Researcher: The target is a lipocalin-like domain-containing protein from an unclassified Sphingobacterium, possibly just one domain of it.

Target sequence: MMIKKSNDKFFILLLSLILVISCRNPVKETLRGNWIIQSMNHDSEDILHTLEANMMSFHKNGECSFARTSKDRLGLGSWYFIKDTLVIDGGISPFSGKYLVEVKTDEDEVLIHLRSAETDIKATKMLLSF

Starting nanobody, numbered sequentially along its chain: QVQLQESGGGLVQAGGSLRLSCAASGRTSSIYIMGWFRQAPGKEREFVAAIYTKIGTTKYVDSVKGRFTISRDNSKNTVYLEMNSLKPEDTAVYYCGASKTLTTAAYLLEIYDYWGQGTQVTVSS

Predicted complex (target, then binder):
């Protein structure tokens, strides 16, 4: 009786773990970290020069940090995926949006390209050569 | 610099099964995604399934979910497509693709840098 009850809970827990593994986002781990922004367009305008620093960061806890601008003095937001789409929520920040994420490794550099309807960002991962 | 060779196509009756293989050779260390696409006569090449080579995540077009399984043998740089419960509408040339781009959108044709020659799958009623 206890063994059957224990086996049912173990099986349910194991099935839940399998589902979490199956749904692992392939990009999330690579996205985490610090990035040097190489180009940024917003509404088809180059806005890289308006950033106080050419950096953005994606943290494990779903928080993100980006370069401040004259309008966005906090440079903070959240990030998460809805299916295949990266969502960045930084309020009025030009970083806010729903992005397609592409990552390439070229020799020792890790390159990222984020594209939304409004914003196009290209960046390299900081200080790590692979 | 990457070569892809498909095999395993052929003629099979509806309800039958086939297993396709895609062997990758050359400089494969930068390949993030391997995928299967298919093209029926007069139609566009369409996404079937993909596997992420680093973490093993898989993706499928809805019409093949539950019937097709993509898998990979890391030691041989070979990807398989196990096709079960085949239907006449699965008839197509099946192409293996490989991408140096890591993206959640594995279904996009434009991210694939390398393609095989294709293997014909014909499902008779």
């Amino acid at each position: 009786m206890m063994i059957k009850k224990s086996n049912d809970k173990f099986f349910i827990l194991l099935l839940s773990l399998i589902l979490v593994i199956s749904c692992r986002n392939p990009v999330k781990e690579t996205l985490r970290g610090n990035w040097i922004i190489q180009s940024m367009n917003h509404d088809s305008e180059d806005i890289l020069h308006t950033l106080e620093a050419n950096m953005m960061s994606f943290h494990k806890n779903g928080e993100c940090s980006f370069a401040r601008t004259s309008k966005d003095r906090l440079g903070l937001g959240s990030w998460y995926f809805i299916k295949d789409t990266l969502v960045i929520d930084g309020g009025i920040s030009p970083f806010s949006g729903k992005y397609l994420v592409e990552v390439k490794t070229d020799e020792d550099e890790v390159l990222i390209h984020l594209r939304s309807a409004e914003t196009d960002i290209k960046a390299t991962k900081m200080l790590l050569s692979f | 610099q990457v070569q892809l060779q498909e095999s395993g196509g052929g003629l099979v009756q509806a309800g039958g099964s086939l297993r396709l293989s895609c062997a990758a050779s050359g400089r494969t260390s930068s390949i993030y995604i391997m995928g299967w696409f298919r093209q029926a006569p007069g139609k566009e090449r369409e996404f079937v399934a993909a596997i992420y080579t680093k973490i093993g995540t898989t993706k499928y077009v809805d019409s093949v979910k539950g019937r097709f399984t993509i898998s990979r043998d890391n030691s041989k740089n070979t990807v398989y497509l196990e096709m079960n419960s085949l239907k006449p509408e699965d008839t197509a040339v099946y192409y293996c693709g490989a991408s140096k781009t890591l993206t959640t959108a594995a279904y996009l044709l434009e991210i694939y840098d390398y393609w095989g020659q294709g293997t014909q799958v014909t499902v008779s009623s």

Modeller: Every structure here, and every verdict on whether a mutation helps, harms or leaves binding alone, comes from computation rather than measurement.

Researcher: What does L102F, in the nanobody's CDR3, do to the starting design?

Modeller: It ranks far lower. The binder's L102 rests against target P26 and V27 in a helix and V103 in a strand, and its backbone hydrogen-bonds to that of V103. With phenylalanine, the complex cannot be modelled reliably, so there are no new contacts to read. The ring is still hydrophobic, but it may be too broad and rigid for the space between helix and strand.

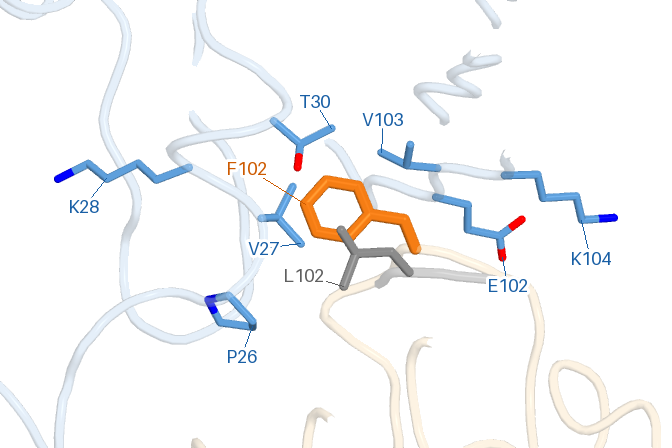
L102F is laid onto the earlier design's pose near target P26, V27 and V103, with the old side chain in gray, the new one in orange and target residues in blue. The close-ups each come from a single predicted structure, whose polar contacts are dashed; a bond that most other predictions lack is treated as absent in the text.

Researcher: How about T104S, further along the same loop?

Modeller: That design is a much poorer predicted binder. The binder's T104 touches target P26, V27, F81 and D84, and hydrogen-bonds to the D84 backbone. Serine keeps the hydroxyl but lacks the methyl group, and the model finds no dependable placement for it. I infer that a hydroxyl alone is not enough, and that the side chain needs some bulk against this largely nonpolar patch.

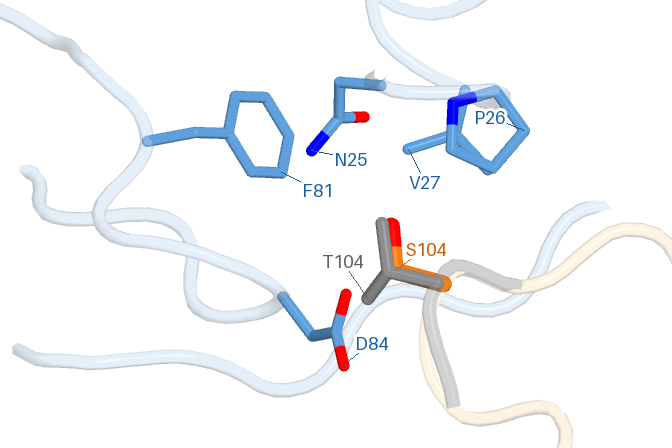
T104S is shown with target N25, P26, V27, F81 and D84.

Researcher: What happens with I111P, also in CDR3?

Modeller: The calculation strongly disfavors it. The binder's I111 only grazes target E102, so its contacts hardly explain why the binding mode becomes uncertain. Proline restricts the backbone and removes an amide hydrogen, which could disturb the shape of the loop.

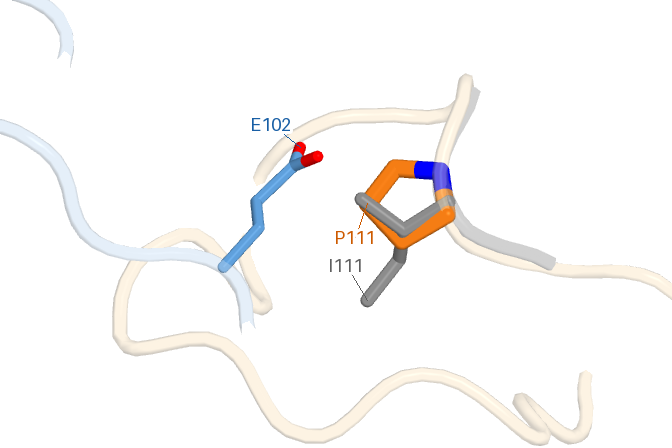
I111P is shown beside target E102.

Researcher: And L102N?

Modeller: It is predicted to bind far more weakly, so the starting sequence remains the working design. Asparagine is not far from leucine in size, but it offers a polar amide to the hydrocarbon side chains of target P26, V27 and V103. No trustworthy complex emerges. Burying that amide would probably cost it hydrogen bonds to water with little in return.

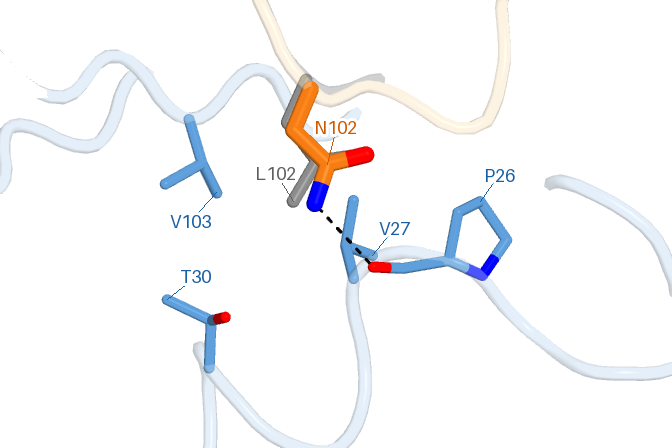
L102N is shown among target P26, V27, T30 and V103.

Researcher: In CDR2, how does I55W fare?

Modeller: It ranks better and becomes the working design. The binder's I55 touched only target P26. Tryptophan keeps that contact, also lies against R24 in the nearby target loop, and hydrogen-bonds to R24 through its own backbone. Elsewhere in the binder, T57 comes into contact with target P26 while T104 loses touch with it. A broad aromatic face suits both a proline ring and the long side chain of arginine, which plausibly accounts for the gain.

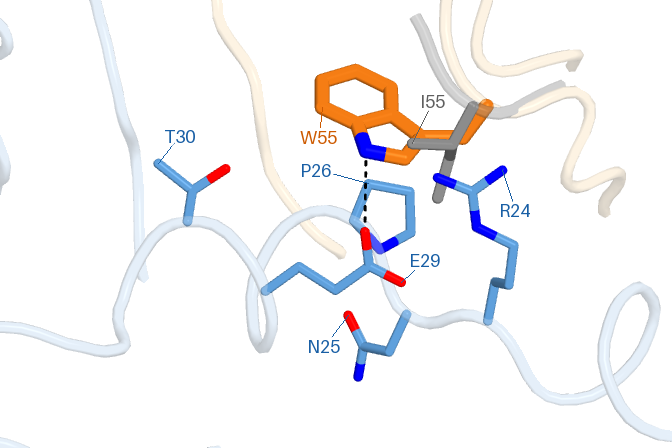
I55W is shown with target R24, N25, P26, E29 and T30.

Researcher: What if that tryptophan is replaced, with W55N?

Modeller: The result ranks far below the working design, so tryptophan stays. The binder's W55 covers target R24 and P26, whereas the asparagine version has no well-defined position on the target. Asparagine could in principle make the same backbone hydrogen bond. The likelier loss is nonpolar surface, which isoleucine supplies in part and tryptophan more fully.

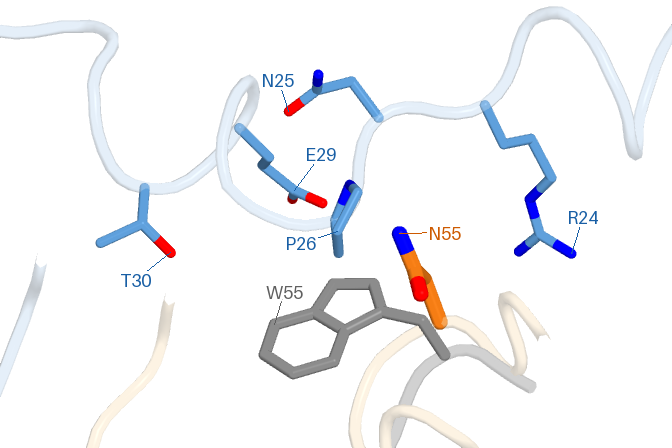
W55N is shown near target R24, N25, P26, E29 and T30.

Researcher: How does L102F do with W55 in place?

Modeller: It is again a far poorer predicted binder. In the working design, the binder's L102 still sits against target P26, V27 and V103, with its backbone bonded to V103. Phenylalanine once more leaves the complex unresolved, so the change in CDR2 does not appear to make the ring any easier to accommodate.

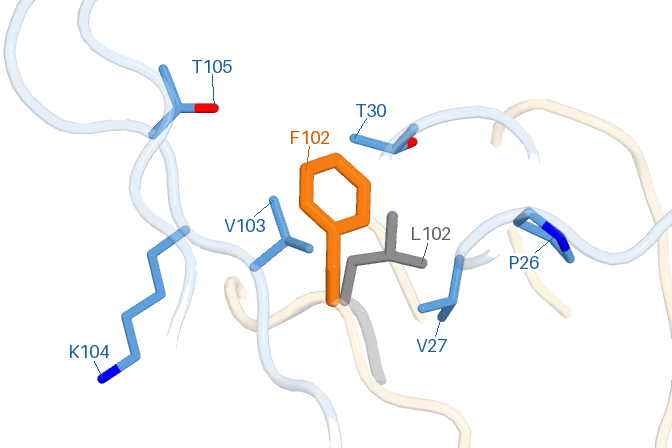
L102F is laid onto the earlier design's pose beside target P26, V27, T30 and V103.

Researcher: What about its neighbor, with T103G?

Modeller: That ranks much worse. The binder's T103 hydrogen-bonds to the backbone of target V101, on the same strand that the binder's L102 pairs with. Glycine removes the side chain and makes the backbone more flexible. Either could matter, but the modelled complex is too uncertain to tell them apart.

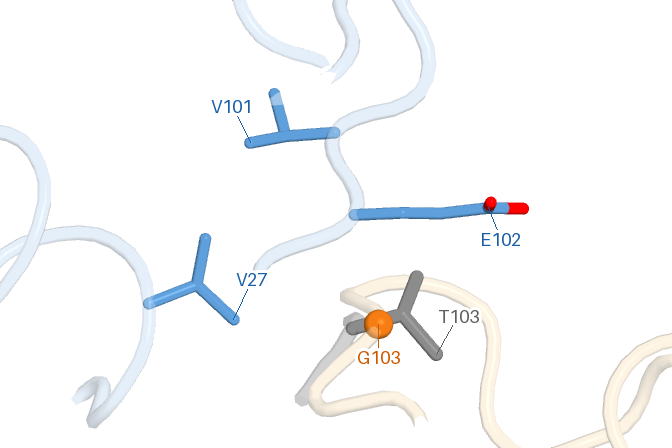
T103G is shown with target V27, V101 and E102.

Researcher: How does L102M compare with the working design?

Modeller: It is predicted to bind much more weakly. Methionine is hydrophobic and close to leucine in volume, yet no reliable arrangement is found to replace leucine's contacts with target P26, V27 and V103. This suggests that shape matters too, and that a flexible, unbranched chain fills the site less well.

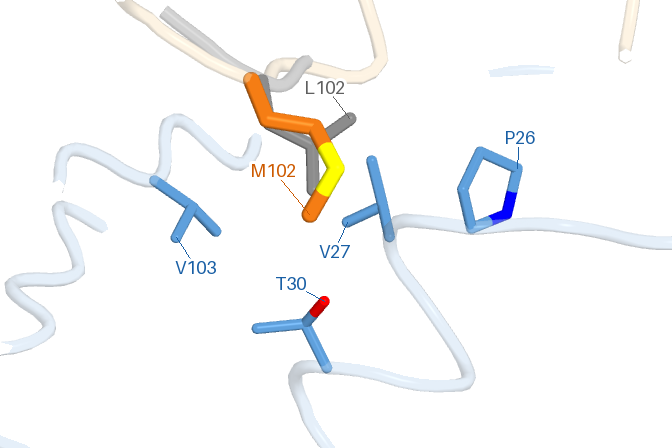
L102M is shown among target P26, V27, T30 and V103.

Researcher: And T103S?

Modeller: It is heavily disfavored by the calculation, and the working design still carries only I55W. Serine has a hydroxyl that might preserve threonine's hydrogen bond to the backbone of target V101, but the model cannot place this design with confidence. Taken with glycine, that suggests the binder's position 103 needs more side chain than either provides, and that hydrogen bonding is not the whole story.

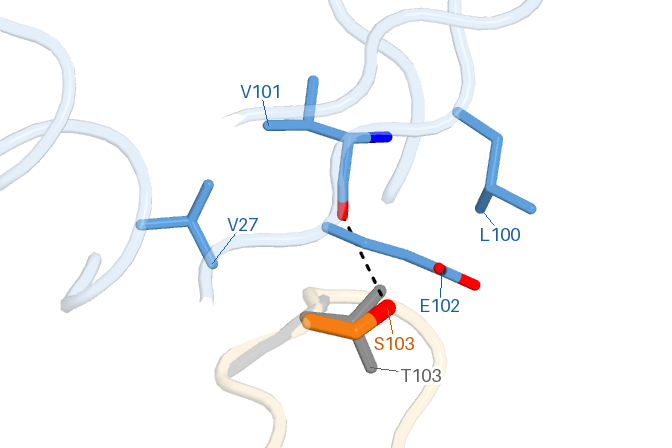
T103S is shown near target V27, L100, V101 and E102.

Researcher: What does T104Q give?

Modeller: A design that ranks higher, so we carry it forward along with I55W. Like threonine, the binder's Q104 lies against target V27, F81 and D84. The hydrogen bond to the D84 backbone gives way to bonds with target N25 and the backbone of K83. The binder's W55 loses its backbone bond to target R24, yet the design comes out ahead. Glutamine's methylene groups probably supply the bulk that serine lacks, while its amide reaches polar partners in the surrounding loops.

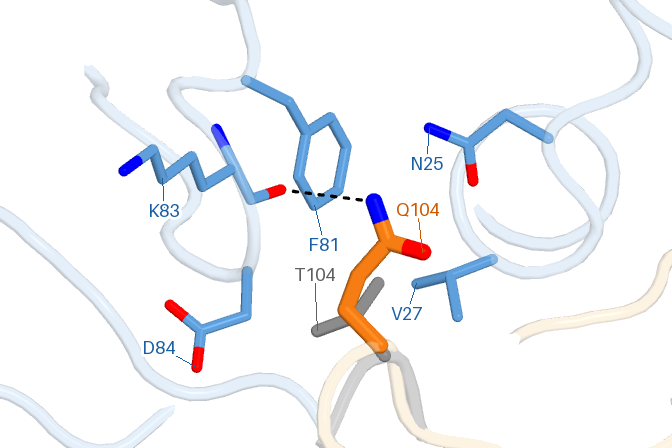
T104Q is shown with target N25, V27, F81, K83 and D84.

Researcher: On that background, what is the effect of T101I in CDR3?

Modeller: It ranks far worse. The binder's T101 lies against E102 and K104 on the target's strand. Isoleucine keeps the contact with E102 but loses the one with K104. Both target residues are charged, so a larger, wholly nonpolar side chain may suit them less than a small polar one, although the lost contact is only a modest clue to so large a drop.

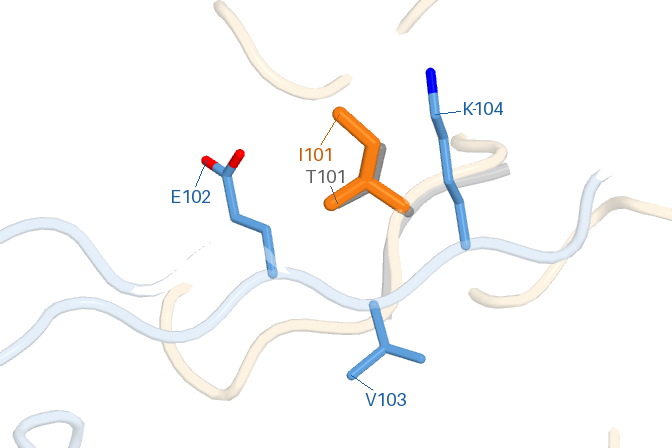
T101I is shown beside target E102, V103 and K104.

Researcher: What about L102M now that Q104 is present?

Modeller: It still ranks far lower than the working design. This time the contacts can be compared. The binder's L102 here touches target P26, V27, T30 and V103, and methionine keeps all of these, along with the backbone bond to V103. The one loss is the bond from the binder's Q104 to the backbone of target K83, which does little to explain a fall of this size. Touching the same residues need not mean fitting them equally well, and leucine's compact branch may simply fit better.

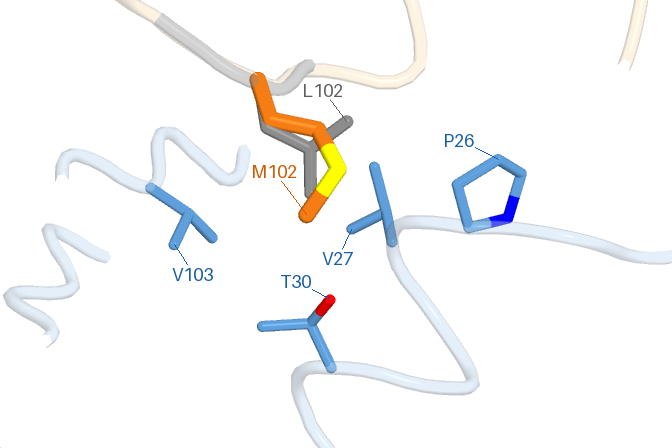
L102M is shown with target P26, V27, T30 and V103.

Researcher: How does T101Y turn out?

Modeller: The calculation disfavors it by a wide margin, so threonine stays. Where the binder's T101 meets target E102 and K104, tyrosine restores a hydroxyl but puts it at the end of a large ring, and no credible complex results. Since isoleucine also fares poorly, I suspect this position has little room for a larger side chain.

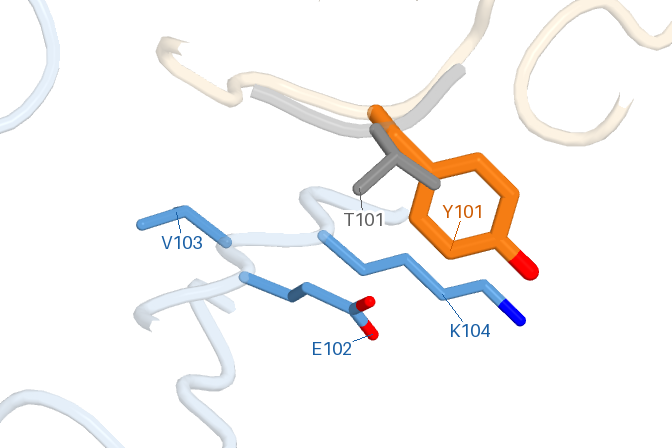
T101Y is shown near target E102, V103 and K104.

Researcher: What does T103R do?

Modeller: It is predicted to bind more tightly, and it joins the working design. Threonine's hydrogen bond to the backbone of target V101 disappears. Instead, the binder's R103 lies against target L100 and E102 and forms a salt bridge with E102. Elsewhere in the binder, W55 regains its backbone bond to target R24, A105 meets target D84, and Q104 loses its bond to the target's K83 backbone. So the V101 bond is replaceable. Arginine probably gains by offering what glycine and serine cannot: a long chain to lay along the strand and a positive charge for the glutamate.

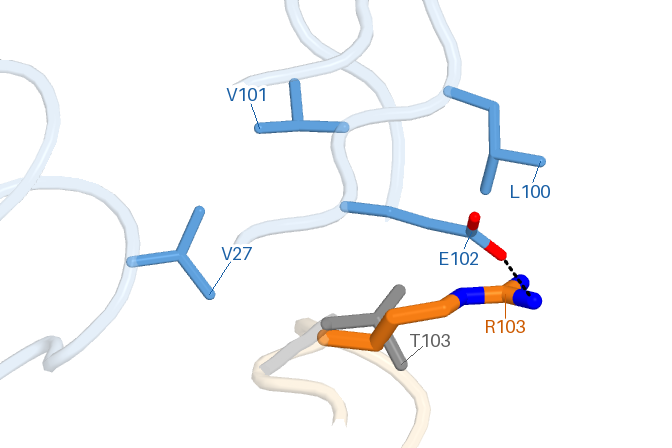
T103R is shown with target V27, L100, V101 and E102.

Researcher: Which design is best overall?

Modeller: The one carrying I55W/T103R/T104Q. It ranks far higher than the starting nanobody, though its predicted interface is only moderately confident.

Final sequence: QVQLQESGGGLVQAGGSLRLSCAASGRTSSIYIMGWFRQAPGKEREFVAAIYTKWGTTKYVDSVKGRFTISRDNSKNTVYLEMNSLKPEDTAVYYCGASKTLRQAAYLLEIYDYWGQGTQVTVSS

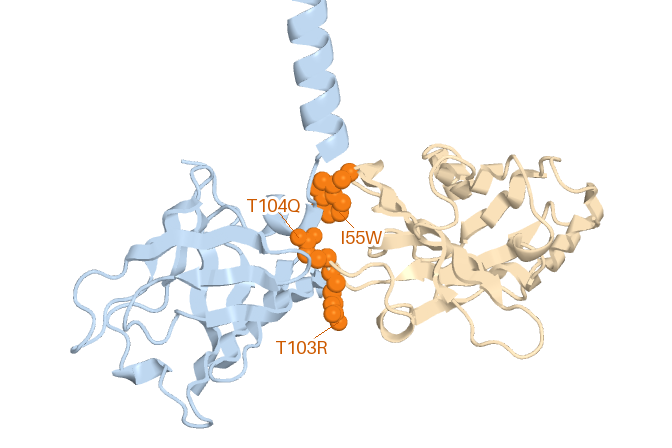
The whole final complex is shown with the target in pale blue, the binder in pale orange and the side chains that differ from the start as orange spheres.

Researcher: What does this target want from a binder?

Modeller: The predictions favor a CDR3 that fits between the target's helix at P26 to T30 and its strand at L100 to T105. At the center they favor leucine at binder position 102, with its backbone paired to target V103. Around it, they prefer small, polar threonine at 101, long and positive arginine at 103 to meet target E102, and glutamine at 104 to cover target V27 and F81 while bonding to N25.

In CDR2, they favor a broad aromatic side chain at 55. In the final model, that tryptophan covers target R24 and P26 and also hydrogen-bonds to E29. The binder's Y52 and T57 add contacts with target P26, Y32 bonds to target T105, and A105 and Y107 meet target D84, but none of these positions is probed by mutation.

The calculations argue against aromatic, polar or unbranched replacements for the binder's L102, larger residues at 101, smaller ones at 103 or 104, asparagine at 55 and proline at 111. Even conservative swaps are poorly tolerated at 102 to 104. The favored mutations all lengthen or broaden a side chain around the central leucine, reaching more of the target while leaving that leucine in place.